Researcher: The surface this nanobody covers, on a DUF3168 domain-containing protein from Actinomycetes, takes in a helix face, a long loop bearing a tryptophan and prolines, and acidic residues on a strand.

The target is: MSDVDVLKTIIERVSQMVPDMWVADVLPPADRLEKELPCVVIDLLPGAEEATSWGGQGFPVRLDRVGLDIEVVARSRAAATPVAAKVRQALHQLPHLAGTGVTQVDCPAFTTREDINLHVRVLGVVADVTLHA

The starting binder is: QWQLVESGGGLVQAGGSLRLSCTASGRISLSFDTGWYRQTAGNEREWVAFIDSSGSTNYADSVKGRFTISRDNAKNTVYLQMNSLKPEDTAVYYCARITIDYKYGERYYYWGQGTPVTVSS

Modeller: All structures and outcomes here are computed, with none measured by experiment. Numbering runs sequentially along each chain, not by an antibody scheme. Each design is compared with the baseline, the best so far.

Researcher: In the binder's CDR3 loop, Tyr110 lies against target Trp22, Val26 and Pro29 and hydrogen-bonds to the Leu27 backbone. What does Tyr110Arg do?

Modeller: Predicted binding is far weaker, with no reliable pose, so tyrosine stays. A flexible, charged chain probably suits this nonpolar patch poorly.

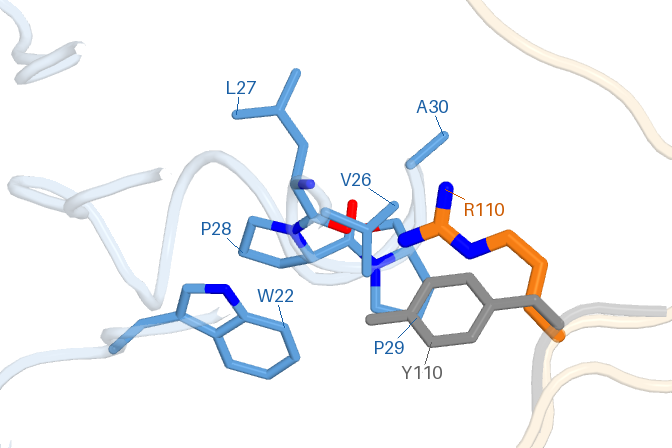
Tyr110Arg overlaid on the earlier pose near target Trp22, Val26 and Pro29, with the old side chain gray, the new one orange and target residues blue. The close-ups each come from a single predicted structure, whose polar contacts are dashed; some don't hold up in repeat predictions, and the text doesn't count them.

Researcher: Binder Tyr102 rests against target Glu12. What about Tyr102Ala?

Modeller: The prediction is about level, and the baseline stands. Alanine touches target Trp22 instead, while binder Lys103 nears the like-charged target Arg32. The ring seems dispensable in this arrangement.

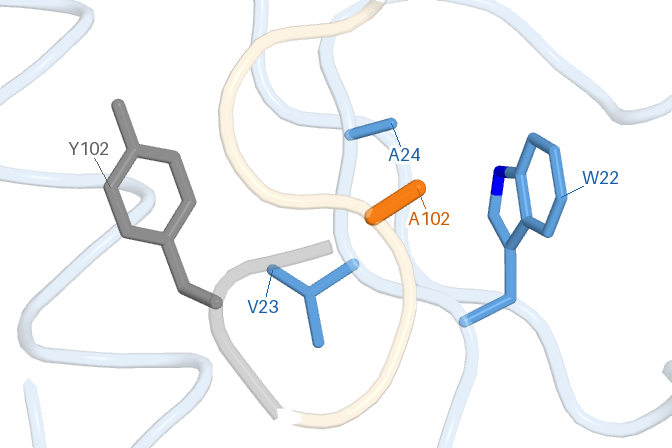
Tyr102Ala near target Trp22, Val23 and Ala24, with the old binder overlaid on the new pose.

Researcher: And Tyr110Val, replacing the ring that meets target Trp22, Val26, Leu27 and Pro29?

Modeller: It comes out behind in the prediction, and its placement is uncertain. Valine is nonpolar, but presumably lacks the reach, and its side chain cannot hydrogen-bond.

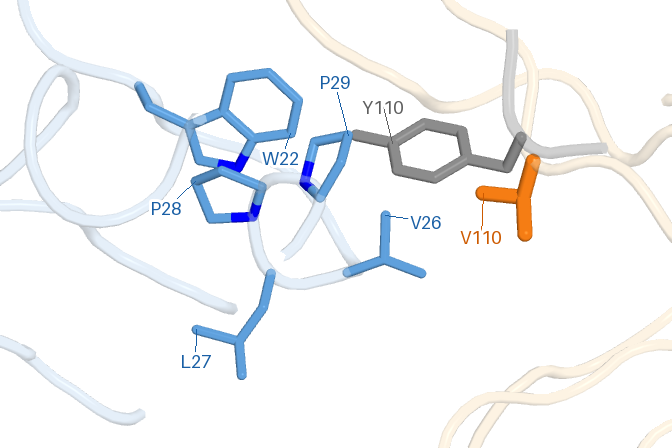
Tyr110Val beside target Trp22, Val26, Leu27 and Pro29.

Researcher: Binder Tyr108 leans on target Trp22 and Arg32, hydrogen-bonding to the latter. How does Tyr108Glu fare?

Modeller: It is less likely to bind, by the model, and no dependable pose emerges. An acid could pair with arginine, but apparently cannot replace the ring's packing.

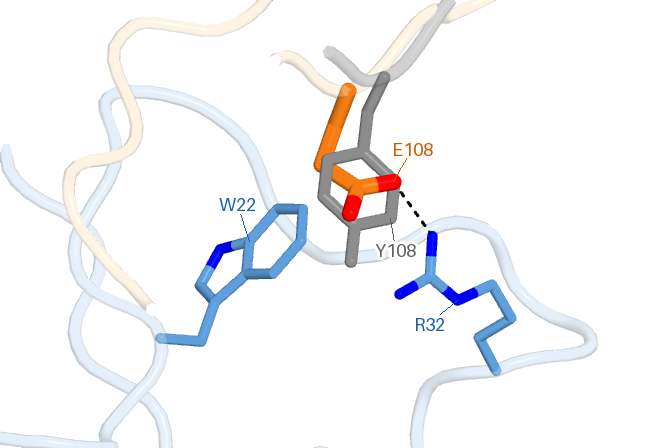
Tyr108Glu with target Trp22 and Arg32.

Researcher: In CDR1, Arg27 forms salt bridges with target Asp69 and Glu71, close to the target's positive Arg113. What follows from Arg27Tyr?

Modeller: Weaker predicted binding, without a settled pose. Losing the salt bridges probably costs more than easing the repulsion gains.

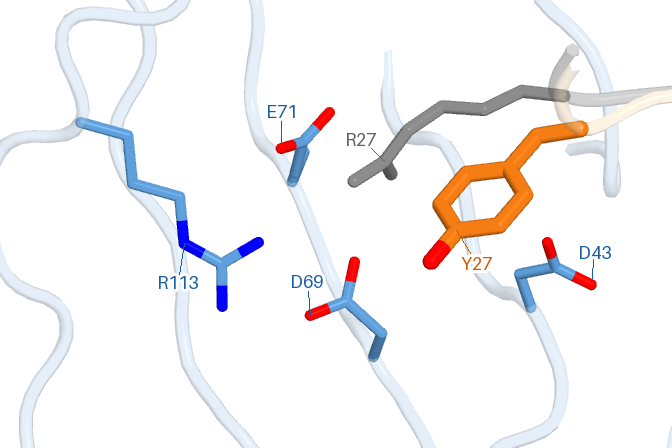
Arg27Tyr overlaid on the earlier pose near target Asp69, Glu71 and Arg113.

Researcher: What if Tyr102Asn puts a small amide where the ring meets target Glu12?

Modeller: That design falls behind in the prediction. Its pose is uncertain, so contacts cannot explain why alanine is tolerated and asparagine is not.

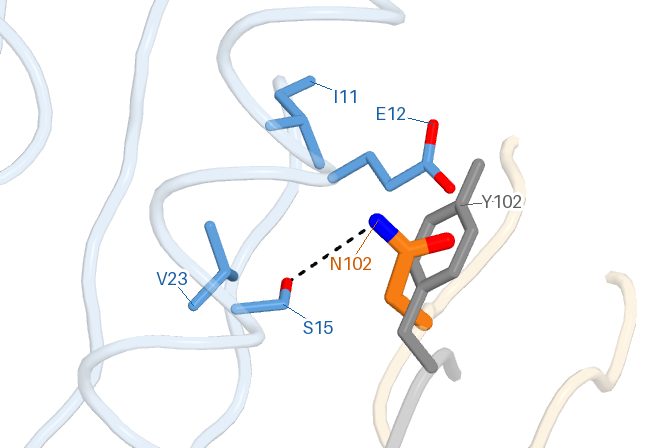
Tyr102Asn near target Ile11, Glu12 and Ser15.

Researcher: Tyr108Arg changes the residue lying against target Trp22 and Arg32. What happens?

Modeller: By the model, it is far less likely to bind. It cannot be placed reliably, but losing the ring and bringing a positive charge beside target Arg32 may both hurt.

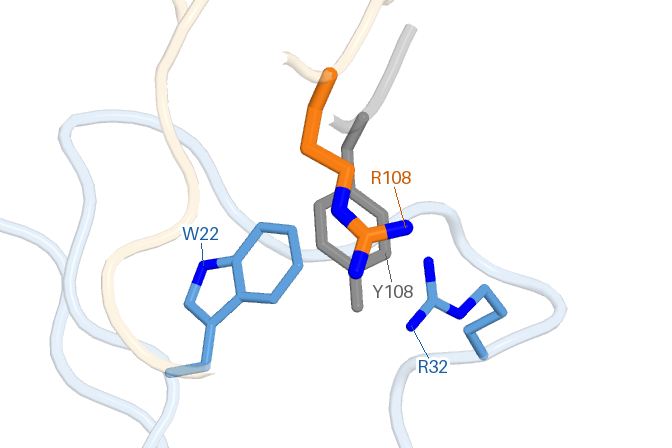
Tyr108Arg with target Trp22 and Arg32.

Researcher: Ser53, in CDR2, hydrogen-bonds to target Lys8. What about Ser53Ile?

Modeller: Predicted binding weakens, and the pose is unresolved. Isoleucine has no hydroxyl to offer the lysine, and may crowd a polar spot.

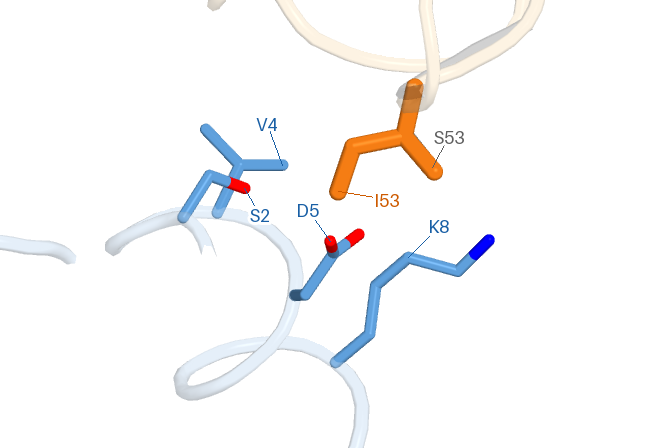
Ser53Ile overlaid on the earlier pose near target Val4, Asp5 and Lys8.

Researcher: Binder Gly105 has no lasting contact with the target. Does Gly105Asn matter?

Modeller: Predicted binding is essentially unchanged, so glycine stays. Asparagine makes no steady contact either. Binder Asp33 gains a salt bridge to target Lys8, and binder Asp101 meets target Trp22 and pairs with Arg32, so added contacts need not mean a better design.

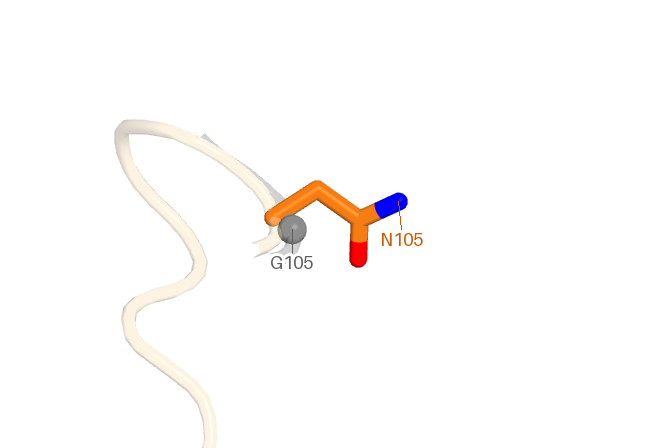
Gly105Asn, with no target residue near enough to draw.

Researcher: How about Tyr102Gln, a longer amide in place of the ring on target Glu12?

Modeller: It trails the baseline in the prediction, with no trustworthy pose. Extra length evidently does not rescue an amide here.

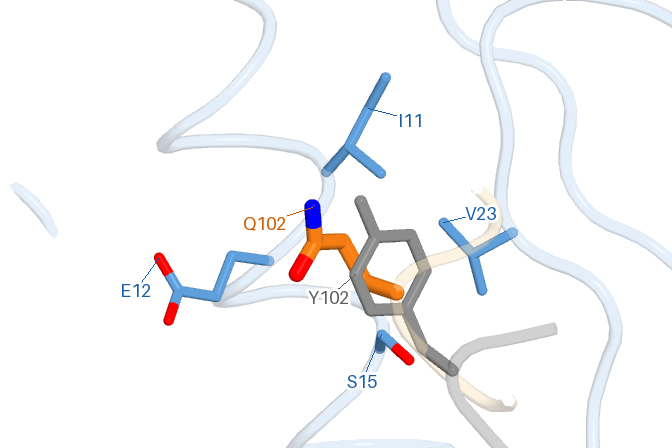
Tyr102Gln near target Ile11, Glu12 and Ser15.

Researcher: And Tyr102Leu, making that neighbour of target Glu12 purely nonpolar?

Modeller: Predicted binding is weaker again, the placement unclear. Perhaps medium-sized side chains can neither pack like the ring nor allow the arrangement alanine adopts.

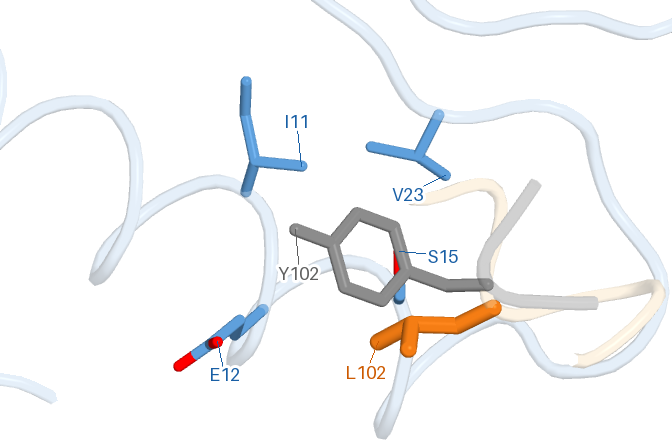
Tyr102Leu near target Ile11, Glu12 and Ser15.

Researcher: Thr99, in CDR3, sits against target Trp22. What does Thr99Val do?

Modeller: Predicted binding is far stronger, and this becomes the baseline. Valine still lies against target Trp22. It keeps threonine's branched shape with a methyl for the hydroxyl, which probably avoids burying a polar group against the aromatic ring.

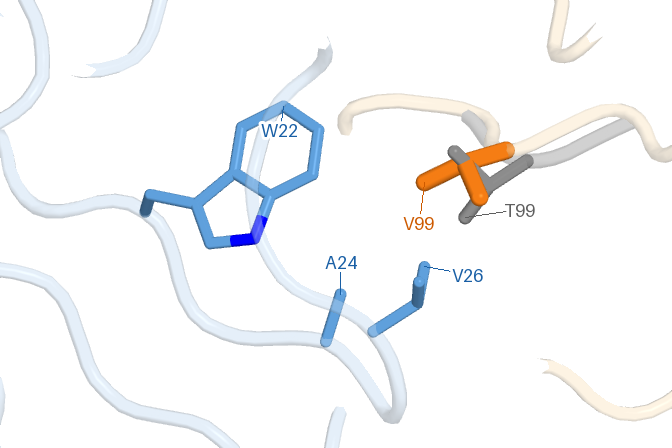
Thr99Val beside target Trp22, Ala24 and Val26.

Researcher: In that baseline, CDR1's Ser31 touches target Val4. What about Ser31Ala?

Modeller: The prediction hardly moves, and serine is kept. Alanine only grazes target Val4, suggesting that this contact contributes little.

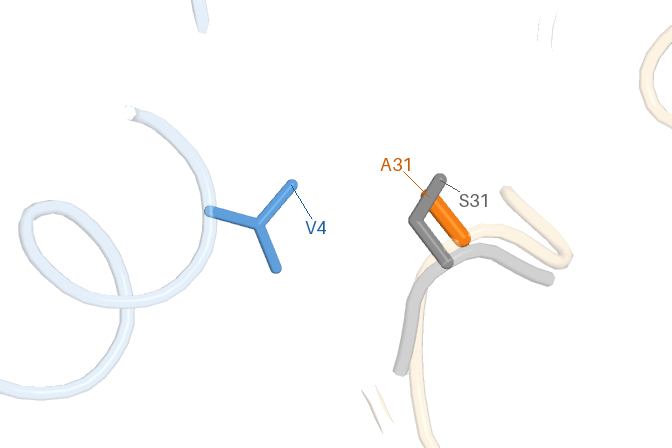
Ser31Ala next to target Val4.

Researcher: Tyr108Asp puts a short acid where the ring meets target Trp22 and Arg32. How does it compare?

Modeller: It comes out far behind in the prediction. Aspartate does form a salt bridge with target Arg32, but loses Trp22. Binder Ile100 gains target Lys8 and Ile11, binder Asp101 reaches Trp22, and binder Ser31 leaves Val4. With either charge faring poorly here, the aromatic ring is probably what counts.

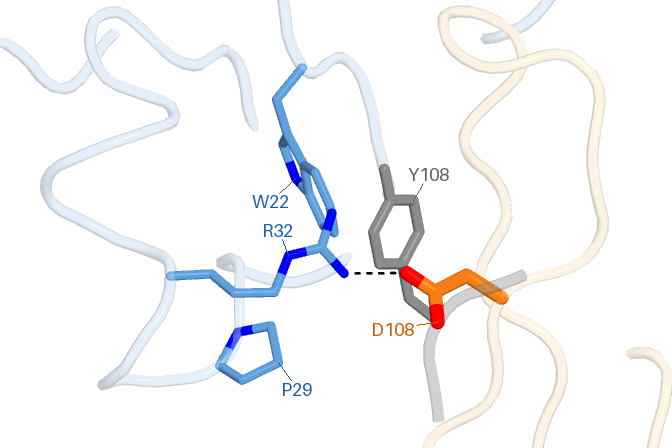
Tyr108Asp with target Trp22, Pro29 and Arg32.

Researcher: Tyr104, in CDR3, just brushes target Asp20. What comes of Tyr104Ser?

Modeller: The design is far more likely to bind, by the model, and the edit joins Thr99Val in the baseline. Serine has no steady target contact, but binder Asp101 now meets target Trp22, and binder Tyr102 reaches target Ile11 and hydrogen-bonds to Glu12. The benefit looks indirect: removing a bulky ring may let the loop settle closer.

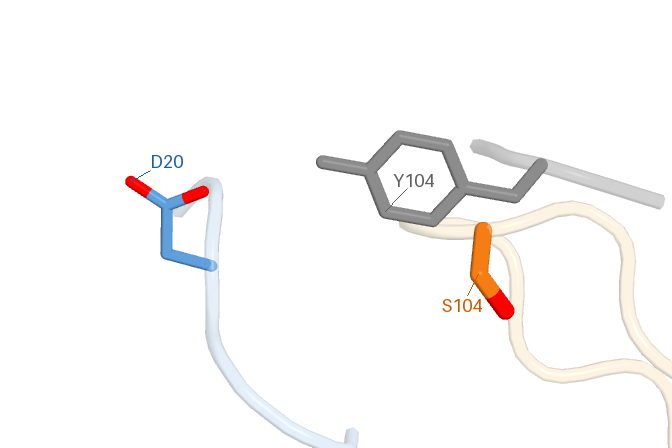
Tyr104Ser near target Asp20.

Researcher: Binder Lys103 now lies along target Asp20 and Met21 and forms a salt bridge with Glu36. And Lys103Arg?

Modeller: The two are roughly tied in the prediction, so lysine remains. Arginine keeps the salt bridge, touches target Pro19 and Met21, and hydrogen-bonds to the Asp20 backbone. Binder Asp33 and Ser53 engage target Lys8, but binder Ser31 and Asp101 lose their packing and Tyr102 its hydrogen bond. These changes plausibly cancel.

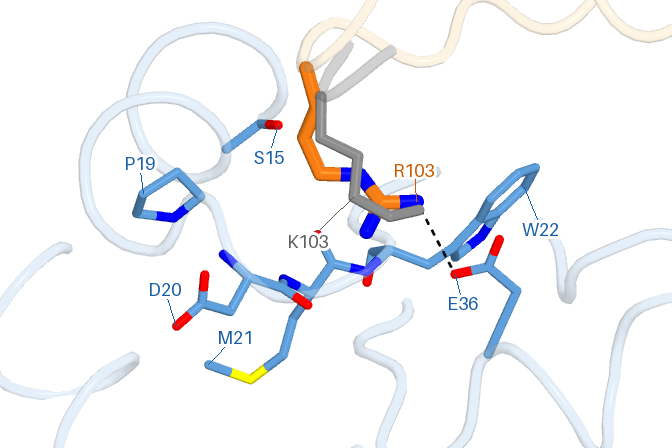
Lys103Arg among target Pro19, Asp20, Met21 and Glu36.

Researcher: Ile28, in CDR1, rests on target Val26. What does Ile28Thr do?

Modeller: It makes predicted binding far weaker. Threonine scarcely reaches target Val26, and binder Tyr102 loses its hydrogen bond to target Glu12. Binder Trp2 now touches Val26 and binder Asp33 pairs with target Lys8, but these apparently cannot replace isoleucine's nonpolar bulk.

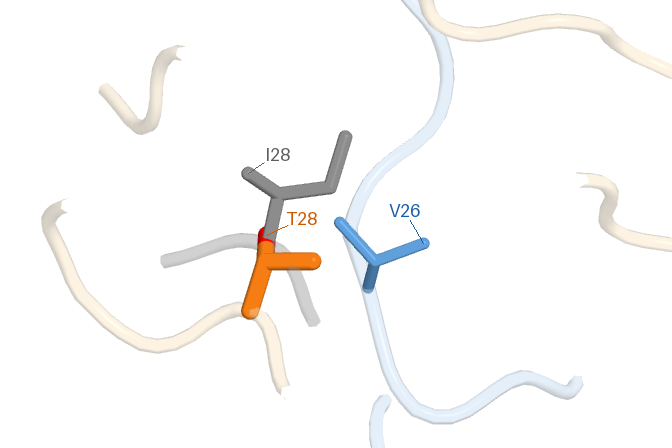
Ile28Thr beside target Val26.

Researcher: Phe32, also in CDR1, nestles among target Val4, Leu7, Lys8 and Asp25. What about Phe32Tyr?

Modeller: It comes out behind in the prediction and is not kept. Tyrosine holds on to target Val4 and Asp25 but loses Leu7 and Lys8. The added hydroxyl probably stops the ring from seating as deeply.

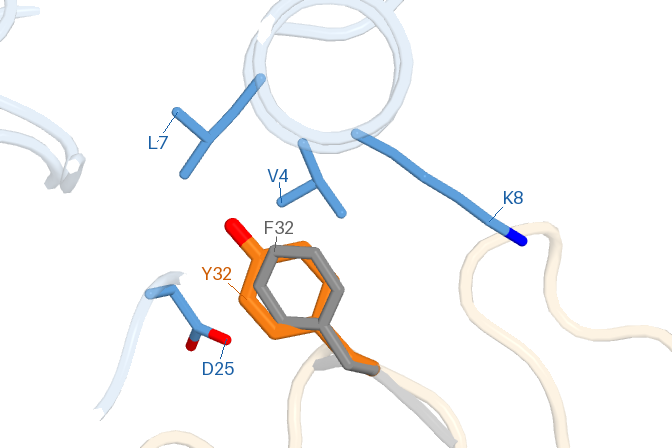
Phe32Tyr among target Val4, Leu7, Lys8 and Asp25.

Researcher: Which design is best overall?

Modeller: Thr99Val + Tyr104Ser, with far stronger predicted binding than the start and a confidently modelled interface.

Its sequence is: QWQLVESGGGLVQAGGSLRLSCTASGRISLSFDTGWYRQTAGNEREWVAFIDSSGSTNYADSVKGRFTISRDNAKNTVYLQMNSLKPEDTAVYYCARIVIDYKSGERYYYWGQGTPVTVSS

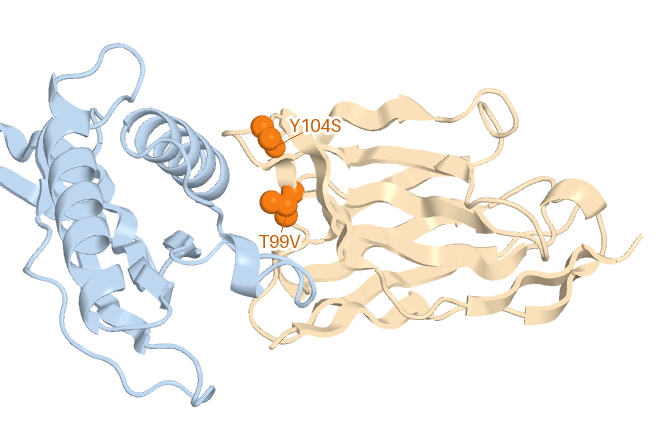
The whole final complex, target pale blue and binder pale orange, with the Thr99Val + Tyr104Ser side chains as orange spheres.

Researcher: So what does this target want from a binder?

Modeller: The predictions favor nonpolar and aromatic cover for the target loop around Trp22, Val26 and Pro29. On the binder, that means valine at 99, isoleucine at 28, and tyrosines at 108 and 110, which both pack and hydrogen-bond. Against the target helix, they favor phenylalanine at 32 and tyrosine at 102, although alanine there is tolerated in the starting design. At 104, small serine is preferred to tyrosine, probably for its effect on CDR3.

Complementary charges surround this core: binder Arg27 with target Asp69 and Glu71, binder Arg97, which no edit tests, with target Asp25, and lysine or arginine at binder 103 with target Glu36.

The predictions argue against a charge at binder 108, arginine or valine at 110, amides or leucine at 102, tyrosine at 27, isoleucine at 53, and hydroxyl groups at the nonpolar positions 28, 32 and 99.